# Designing an antibody Fv against Immunity protein 8

The target is Immunity protein 8 from Bacillales.

Target sequence: MLVIKALTNIHEDWGESFEDFCIYYQLDVGLEGVEGASDMFSFEVISPARLNNVIEDIEIGRGYLIMKDYDQNKVEQTVKRLVEMSREEDLDDALKNLSKYFRWDMDN

Starting Fv, with the heavy and light chains each numbered sequentially: VH: QVQLQESGPGLVKPSETLSLTCTVSGFSVNRAIIHWVRQAPGKGLEWLGVIRSKRNIRYNTPFTSRLTISVDTSKNQFSLKLSSVTAADTAVYYCARHYDSSLAHWGQGTLVTVSS VL: EIVLTQSPDFQSVTPKEKVTITCRASQSVGNYLHWYQQKPDQSPKLLIKHASELVSGIPSRFSGSGSGTDFTLTINSLEAEDAATYYCQQSFNHKSTFGQGTKLEIK

The predicted pose of the binder on its target:
């Protein structure tokens, strides 16, 4: 069963106002009860104002959680839900499901 | 045209609460990100905390139990309260505006002395 | 907590000389490292942001370099008005920190 091993706020980049932010997260997931083996994903929690400035042409949107106001608890709840929704009997299938939302380090 | 001005009591007795205000102009208090920094006499700069929004306030670890940072939008003021002060809290206190990851605009600072 | 260690703590310098001040972070801060100047009885003044970006209005004799953990502030031809204390500051994580400071005095 796929579970969160760690969810880490790596770096916060704030502009001149609270409406302008990008928070960089690392997500480590693995099988429940299995130590020393995890898969690493990354994503950004980004404000609409910041997103507007970083998009050049077309963006698929994978690896973004878009929030008007940064709320760490809502980020944690959303990540937990997406991990739970990604679960499958086959670990590789579960990780492929999760990679639809978050950037997988293997999937570079 | 961006201006910040700290104000406070100057003298505070040990064990009491130090209260400061930062009055701002030239930008909207509703959208501003403000840091508080202090400097003990003859010492370096010590970061105290930041208010990024009413829901996002960060404190330096040694101060988490004693420090409260807030904003009053009706008065265009940011506030700092530090409870249970000692002589070690004697310092010049600054507020500074966050801009592009750095502290571009600083108030003049206000000295607070903790003495009986 | 990210600790910033500056070197030297104090330096007595002659005008027109090149001065180098270093800041070492206990872990990588990318380029989220900023330099401030503080003259006696004044508020700190931002000189360099993002390790190497000179702030508008700051003299070109000031420059910054480095990334990750090792950073340098350089004053290429020191002037008497540059006598001050210099601080580095990281804004990488959610709790900012300052270096302990480097005081420059004129001989």
């Amino acid at each position: 069963m796929l579970v969160i091993k760690a969810l880490t706020n790596i770096h916060e980049d704030w502009g001149e106002s609270f409406e302008d932010f990008c928070i960089y997260y690392q997500l480590d997931v693995g099988l429940e009860g299995v130590e020393g083996a995890s898969d690493m994903f990354s994503f950004e929690v980004i404000s609409p104002a910041r997103l507007n400035n970083v998009i050049e042409d077309i963006e698929i949107g994978r690896g973004y959680l878009i929030m008007k106001d940064y709320d760490q608890n809502k980020v944690e709840q959303t990540v937990k839900r997406l991990v739970e929704m990604s679960r499958e009997e086959d670990l590789d299938d579960a990780l492929k499901n999760l990679s639809k939302y978050f950037r997988w380090d293997m999937d570079n | 045209q961006v201006q910040l001005q700290e104000s406070g009591p100057g003298l505070v007795k040990p064990s009491e609460t130090l209260s400061l205000t930062c009055t701002v102009s030239g930008f909207s208090v509703n959208r501003a990100i403000i840091h508080w920094v202090r400097q003990a006499p003859g010492k370096g700069l010590e970061w105290l905390g930041v208010i990024r929004s009413k829901r996002n306030i960060r404190y330096n670890t040694p101060f988490t139990s004693r420090l409260t940072i807030s904003v009053d939008t009706s008065k265009n003021q940011f506030s700092l309260k530090l409870s249970s002060v000692t002589a070690a809290d004697t310092a010049v206190y600054y507020c500074a505006r966050h801009y592009d990851s750095s502290l571009a605009h600083w108030g003049q600072g206000t000295l607070v002395t903790v003495s009986s | 907590e990210i600790v910033l260690t500056q070197s030297p703590d104090f330096q007595s310098v002659t005008p027109k000389e090149k001065v180098t001040i270093t800041c070492r972070a206990s872990q990588s801060v990318g380029n989220y490292l900023h330099w401030y100047q503080q003259k006696p009885d004044q508020s700190p003044k931002l000189l360099i942001k993002h390790a190497s970006e000179l702030v508008s209005g700051i003299p070109s004799r000031f420059s910054g370099s480095g990334s990750g953990t090792d950073f340098t502030l350089t004053i290429n031809s020191l002037e008497a008005e540059d006598a001050a204390t210099y601080y580095c500051q990281q804004s990488f994580n959610h709790k900012s920190t300052f270096g302990q400071g480097t005081k420059l005095e004129i001989k």

All structures and outcomes described here are computed predictions that no measurement has verified.

## The light CDR3 and the heavy loops around target Phe18

Trial 1. What happens when light S91R puts a long, charged side chain into the light CDR3?

Result: The mutation is predicted to impair binding. Light Ser91 only grazes target Glu12, and with arginine there the complex cannot be modelled reliably. A nearby acid might seem to invite arginine, but the site may not accommodate its length or charge. The starting design remains the running best.

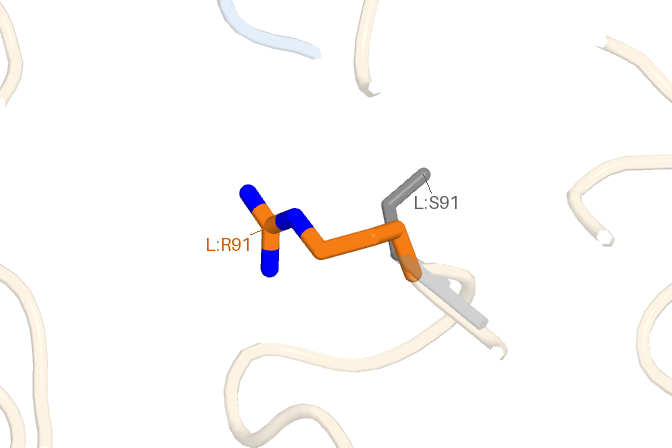
Light S91R, with the old side chain gray and the new one orange; target residues, blue in close-ups, are too distant to appear here. Throughout, dashed lines are the polar contacts of just the one model drawn; a bond that most other predictions lack is treated as absent in the text.

Trial 2. How does the design respond to heavy R31T in CDR1 together with heavy R52I in CDR2?

Result: The pair brings a large predicted gain. Heavy Arg31 and Arg52 form salt bridges with target Glu19 and Glu12, respectively, and these disappear. Heavy Thr31 keeps the backbone hydrogen bond and packing with target Phe18 and also rests against target Ser17 and Glu19. Heavy Ile52 retains contact with target Trp14 and adds Phe18.

Nearby, heavy Arg55 gains contact with target Asp71, and heavy Asn56 leaves target Trp14 to hydrogen-bond with the backbone of target Tyr70. Compact side chains probably suit this aromatic patch better than flexible charged ones, though neither mutation can be credited alone. Both are carried forward.

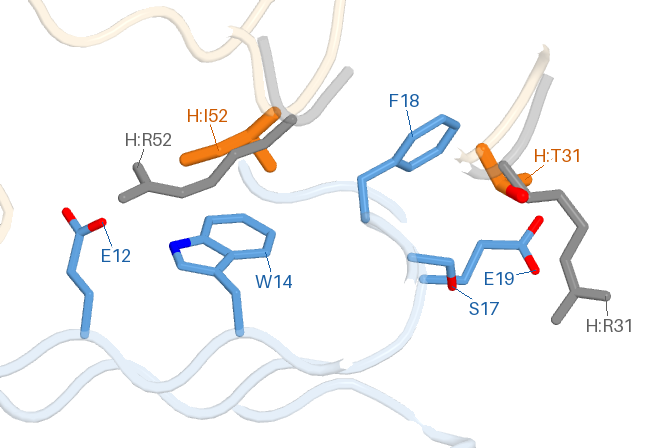
Heavy R31T and R52I with target Glu12, Trp14, Ser17, Phe18 and Glu19.

Trial 3. What does heavy N56P do in CDR2?

Result: This variant is expected to be a much weaker binder, and it is set aside. Heavy Asn56 bonds to the backbone of target Tyr70, whereas the proline variant has no dependable placement on the target. Proline cannot donate a hydrogen bond and restricts the backbone, so it may both remove that link and distort the loop.

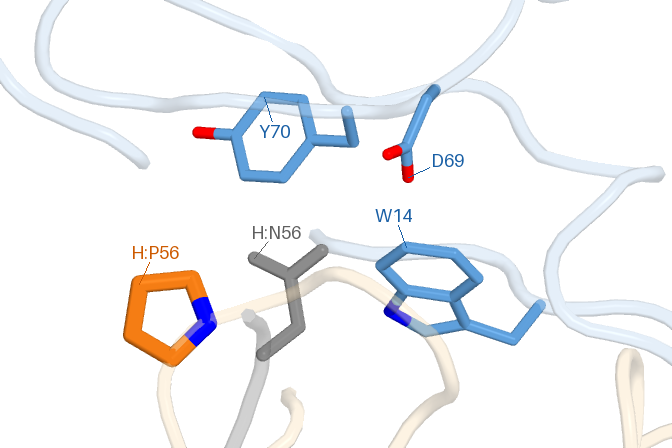
Heavy N56P, overlaid on the earlier design's pose, with target Trp14, Asp69 and Tyr70.

## The heavy CDR3 and target Trp14

Trial 4. What follows when heavy S101M lengthens a side chain in CDR3?

Result: The modelled interface improves. Heavy Ser101 scarcely reaches target Asp13 and Trp14, while methionine lies against both. Its flexible, nonpolar side chain probably fills space beside the tryptophan that serine leaves open. Heavy Met101 joins the running best.

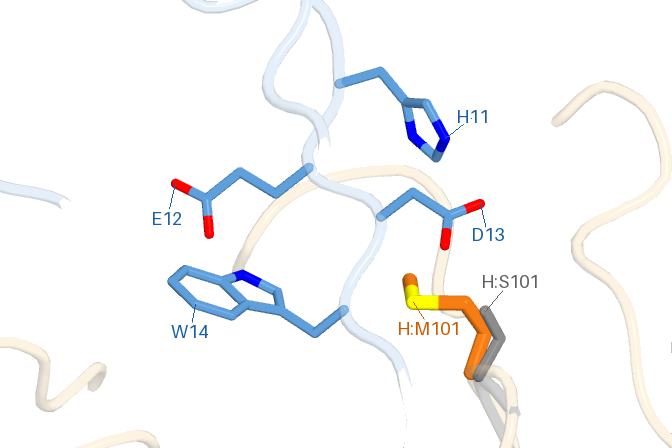
Heavy S101M with target His11, Glu12, Asp13 and Trp14.

Trial 5. What is the combined effect of heavy N30F, H98R and D100M with light Y32L?

Result: A large loss is predicted, and the running best stands. Heavy Asn30 and Asp100 make only marginal contact beforehand. Heavy His98, however, lies against target Trp14 and bonds to the backbone of target Trp14 and Gly15, while light Tyr32 bonds to target His11 and Asp13. The variant yields no trustworthy complex, so the damage cannot be traced to a particular mutation.

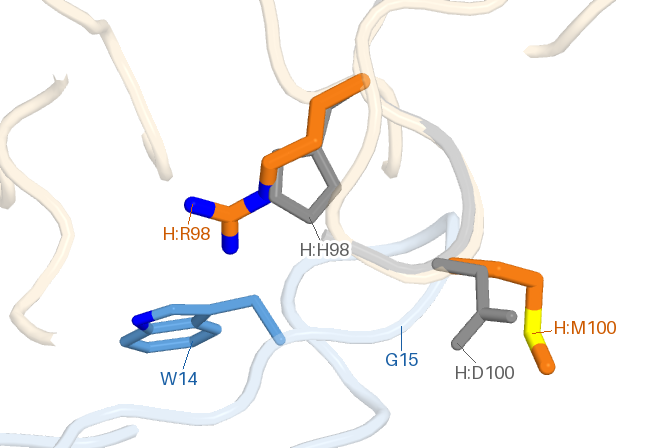
Heavy H98R and D100M, overlaid on the earlier design's pose, with target Trp14 and Gly15.

Trial 6. How do the smaller polar residues of heavy R55S and H98N fare?

Result: The modelled interface deteriorates sharply, and neither is kept. Heavy Arg55 forms salt bridges with target Asp69 and Asp71, but serine makes no lasting contact. Heavy Asn98 still bonds to the backbone of target Gly15, yet lacks histidine's hydrogen bond and packing with target Trp14. Heavy Thr31 also loses target Glu19, and heavy Ile33 loses target Phe18. Either mutation could contribute.

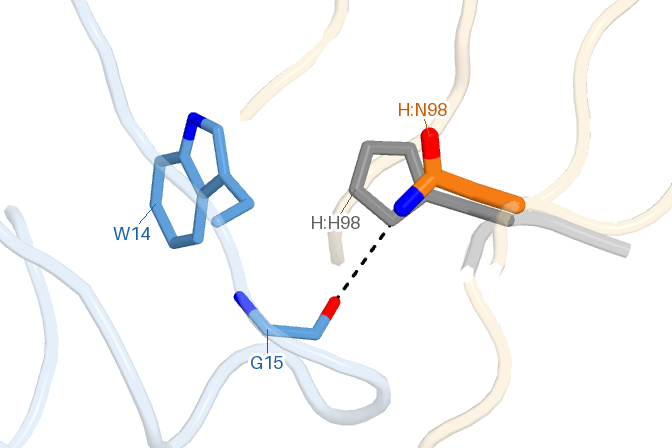
Heavy H98N with target Trp14 and Gly15.

Trial 7. What does heavy H98R do on its own?

Result: The variant is expected to be a weaker binder. Arginine preserves the hydrogen bonds to the backbone of target Trp14 and Gly15, but no longer packs against the tryptophan. Heavy Thr31 loses its hold on target Phe18 and Glu19, and new contacts from heavy Ile33 and Asn56 do not appear to compensate. Histidine's compact ring seems to supply a fit that hydrogen bonding alone cannot, and it stays.

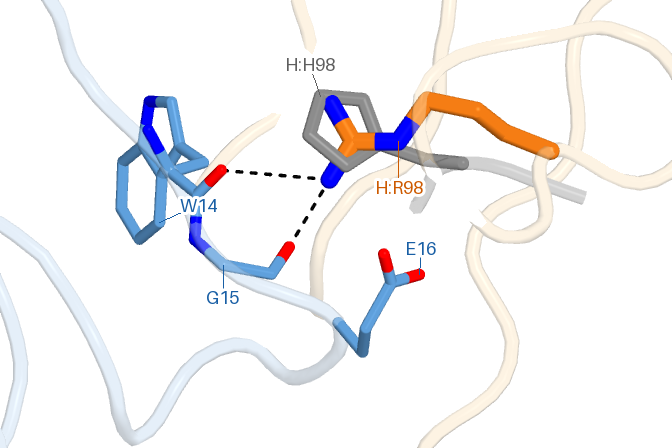
Heavy H98R with target Trp14, Gly15 and Glu16.

Trial 8. What if heavy H98N is paired with heavy M101T?

Result: The pair is predicted to impair binding severely and is dropped. Heavy Asn98 again bonds only to target Gly15, and heavy Thr101 reaches target Asp13 but not Trp14. Both positions thus let go of the tryptophan, a plausible cause of the loss. Heavy Ile33 also slips away from target Phe18.

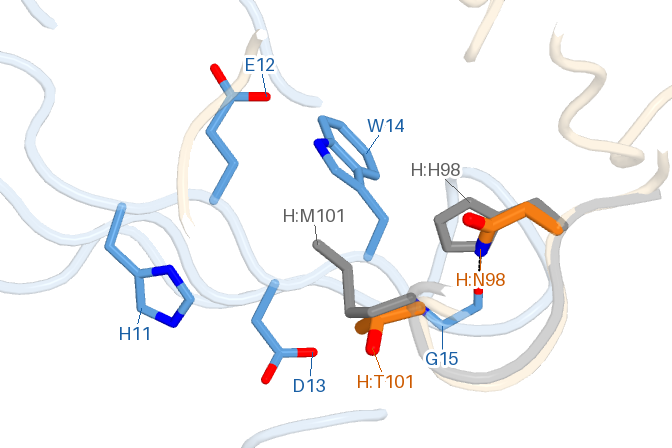
Heavy H98N and M101T with target His11 through Gly15.

## The loops along the target strand

Trial 9. What comes of combining heavy S53N and L103F with light S91Y and N93G?

Result: This design is expected to be a stronger binder, and all four mutations enter the running best. Their own contacts do not explain why. Heavy Asn53 meets target Phe18 as serine does, light Tyr91 only brushes target His11, and heavy position 103 and light position 93 have no stable contact before or after.

The new contacts arise elsewhere. Heavy Asp100 bonds to the backbone of target Glu16, and light His94 rests against target Asn9 and bonds to its backbone. The mutations may therefore act indirectly, by adjusting the CDR3 loops.

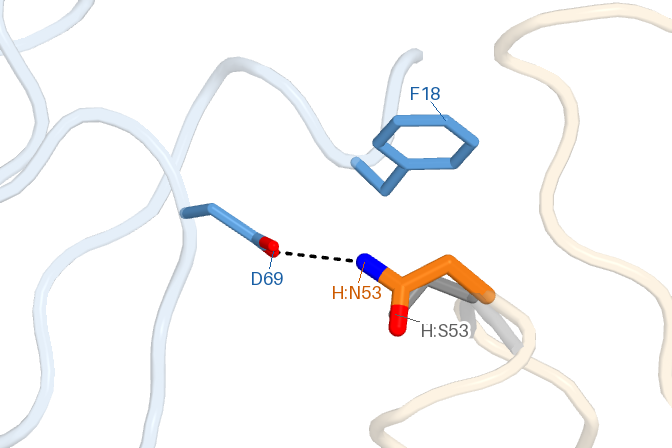
Heavy S53N with target Phe18 and Asp69.

Trial 10. What happens when heavy R58G, R97N, Y99K and M101R redistribute positive charge?

Result: The predicted loss is large, and none is retained. In the running best, heavy Arg58 and Arg97 form salt bridges with target Glu12 and Glu16, respectively. Heavy Tyr99 leans on target Glu16, and heavy Met101 on target Asp13 and Trp14. No reliable arrangement emerges for the variant. Even on an acidic surface, positive charge probably helps only where it can reach a partner without disturbing packing.

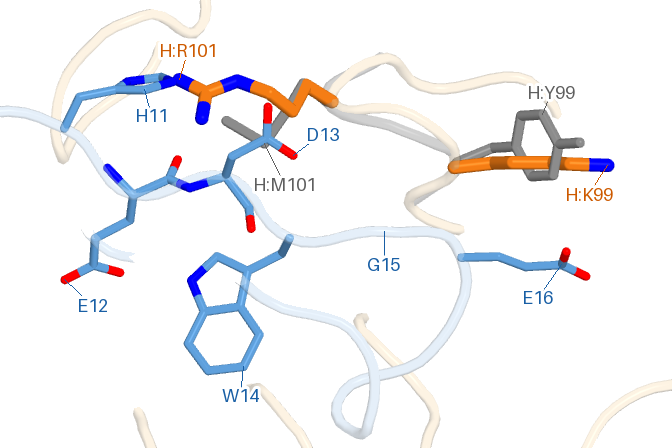
Heavy M101R and Y99K, overlaid on the earlier design's pose, with target His11 through Glu16.

Trial 11. What is the effect of the hydroxyl added by light F92Y in CDR3?

Result: Predicted binding is essentially unchanged. Either ring lies against target His11, and the hydrogen bond to that residue comes from the light chain's backbone in both cases. The hydroxyl finds no target partner, and light Phe92 stays.

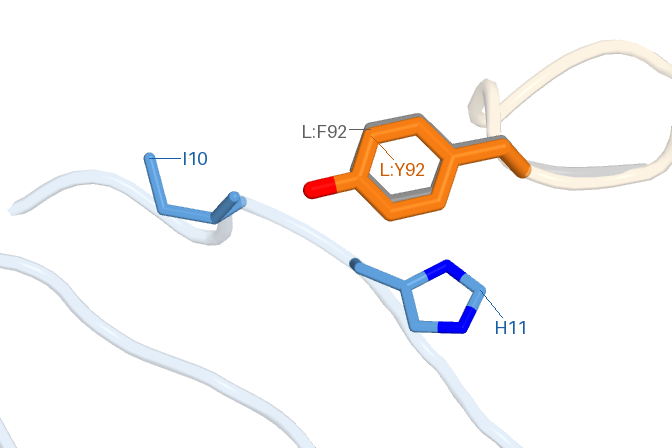
Light F92Y with target Ile10 and His11.

Trial 12. How does the design fare with heavy I52L and H98Q?

Result: It is expected to be a far weaker binder, so the running best holds. Heavy Leu52 keeps target Trp14 but loses Phe18. Heavy Gln98 reproduces histidine's hydrogen bonds without its packing on target Trp14. Among other shifts, heavy Asp100 loses its bond to target Glu16. Reduced contact with the aromatic residues is a likely explanation, although the mutations' shares cannot be separated.

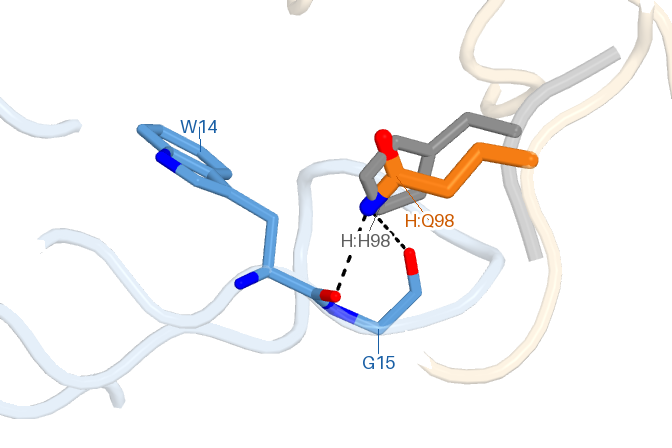
Heavy H98Q with target Trp14 and Gly15.

## The CDR1 loops and the target's acidic residues

Trial 13. What do heavy T31V, R58N and H98R do alongside light Y32R?

Result: They are predicted to impair binding greatly and are discarded. The replaced residues span the interface, from light Tyr32 on target His11 and Asp13 to heavy Thr31 on target Phe18 and Glu19. The variant cannot be placed with confidence, so its contacts are unknown. Heavy H98R is unfavorable alone, and removing the salt bridge from heavy Arg58 to target Glu12 may add to the cost.

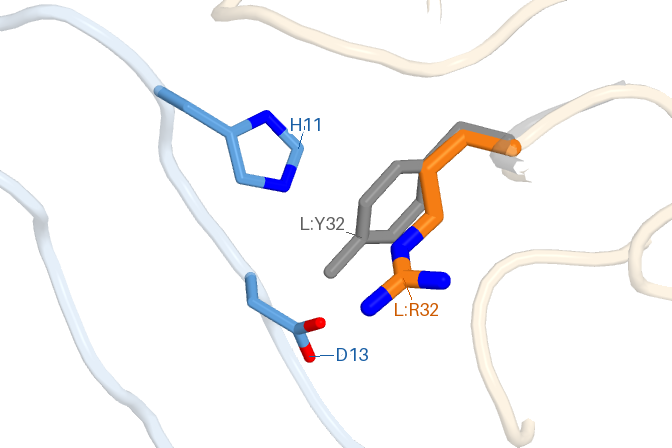
Light Y32R, overlaid on the earlier design's pose, with target His11 and Asp13.

Trial 14. What about the aliphatic pair heavy T31L and M101V?

Result: The modelled interface deteriorates greatly, and neither mutation is kept. Heavy Leu31 preserves threonine's contacts, but heavy Val101 touches only target Asp13, giving up Trp14. Heavy Asp100 also loses its bond to target Glu16, and light His94 moves from target Asn9 to Glu12. Like serine and threonine, valine may be too short at heavy position 101 to cover the tryptophan.

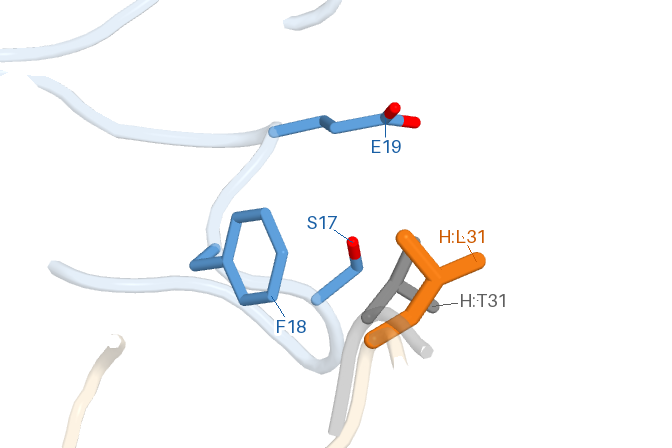
Heavy T31L with target Ser17, Phe18 and Glu19.

Trial 15. What happens when heavy I33L and light Y32I alter both CDR1 loops?

Result: There is no clear predicted gain or loss, and the running best is unchanged. Heavy Leu33 covers target Trp14, Ser17 and Phe18 just as isoleucine does. Light Ile32 still rests on target His11 but gives up tyrosine's hydrogen bonds and its contact with target Asp13. Those interactions may be worth little, or the heavy-chain mutation may offset their loss.

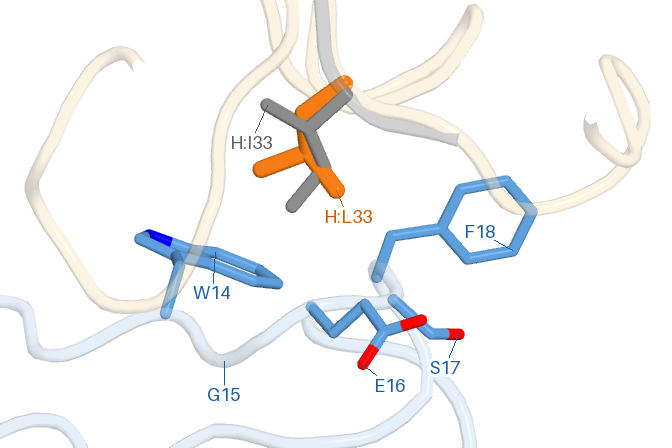
Heavy I33L with target Trp14 through Phe18.

Trial 16. How do heavy N53D, R55Y, R58K and D100E act together?

Result: The set gives a predicted loss and is not adopted. Heavy Asp53 still meets target Phe18, and heavy Lys58 preserves the salt bridge with target Glu12. Heavy Tyr55, however, abandons target Asp69 and Asp71, and neighboring heavy Asn56 loses target Tyr70. Heavy Glu100 lacks aspartate's bond to the backbone of target Glu16. These missing polar links probably account for the outcome.

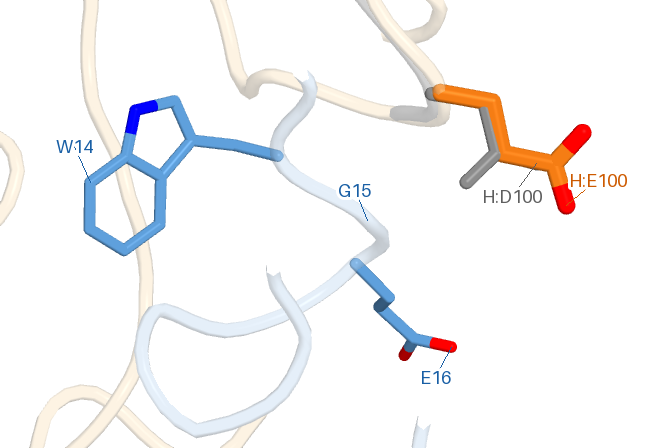
Heavy D100E with target Trp14, Gly15 and Glu16.

Trial 17. What follows from heavy T31Y with light Y91T?

Result: Binding is predicted to stay about the same, so neither is carried forward. Heavy Tyr31 keeps the backbone hydrogen bond with target Phe18 and the packing on target Phe18 and Glu19. Light Thr91, like tyrosine, only skims target His11. Both positions appear to allow some variation in size.

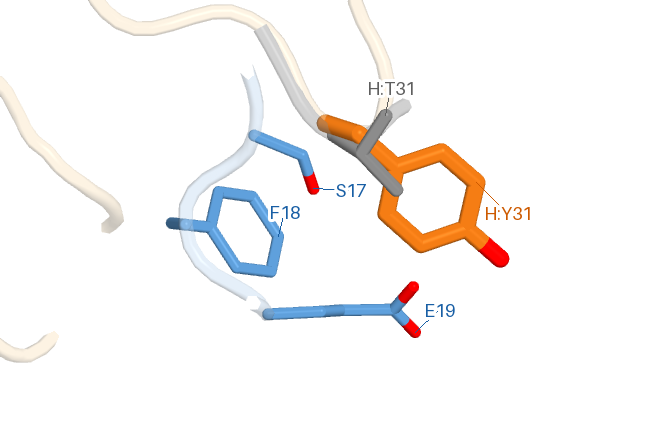
Heavy T31Y with target Ser17, Phe18 and Glu19.

## The whole interface

The overall best design comes from trial 9 and carries heavy R31T, R52I, S53N, S101M and L103F with light S91Y and N93G. Its interface is modelled with confidence, and it is expected to be a much stronger binder than the starting Fv.

Final sequence: VH: QVQLQESGPGLVKPSETLSLTCTVSGFSVNTAIIHWVRQAPGKGLEWLGVIINKRNIRYNTPFTSRLTISVDTSKNQFSLKLSSVTAADTAVYYCARHYDMSFAHWGQGTLVTVSS VL: EIVLTQSPDFQSVTPKEKVTITCRASQSVGNYLHWYQQKPDQSPKLLIKHASELVSGIPSRFSGSGSGTDFTLTINSLEAEDAATYYCQQYFGHKSTFGQGTKLEIK

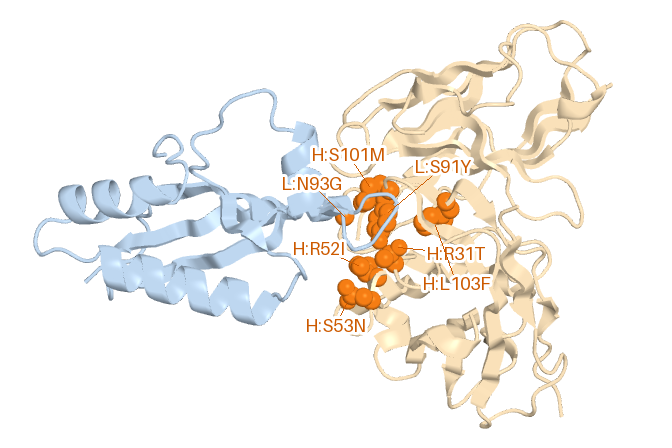
The final complex, with the target pale blue, the binder pale orange and side chains that differ from the start as orange spheres.

The predictions favor close packing around target Trp14 and Phe18. That means isoleucine at heavy 52, isoleucine or leucine at heavy 33, and the long, nonpolar methionine at heavy 101. Heavy His98 combines packing with hydrogen bonds to the target backbone, which no tested replacement matches. Heavy 31 hydrogen-bonds through its own backbone and appears to accept threonine or tyrosine.

Around this core, the predictions favor heavy Arg55, Arg58 and Arg97 facing the target's acids, with heavy Asn56, heavy Asp100 and light His94 bonding to its backbone. Light 92 takes phenylalanine or tyrosine against target His11. The models argue against proline at heavy 56 and arginine at light 91 or heavy 98. Less directly, through combined mutations, they also discourage removing the charge at heavy 55 or putting threonine or valine at heavy 101.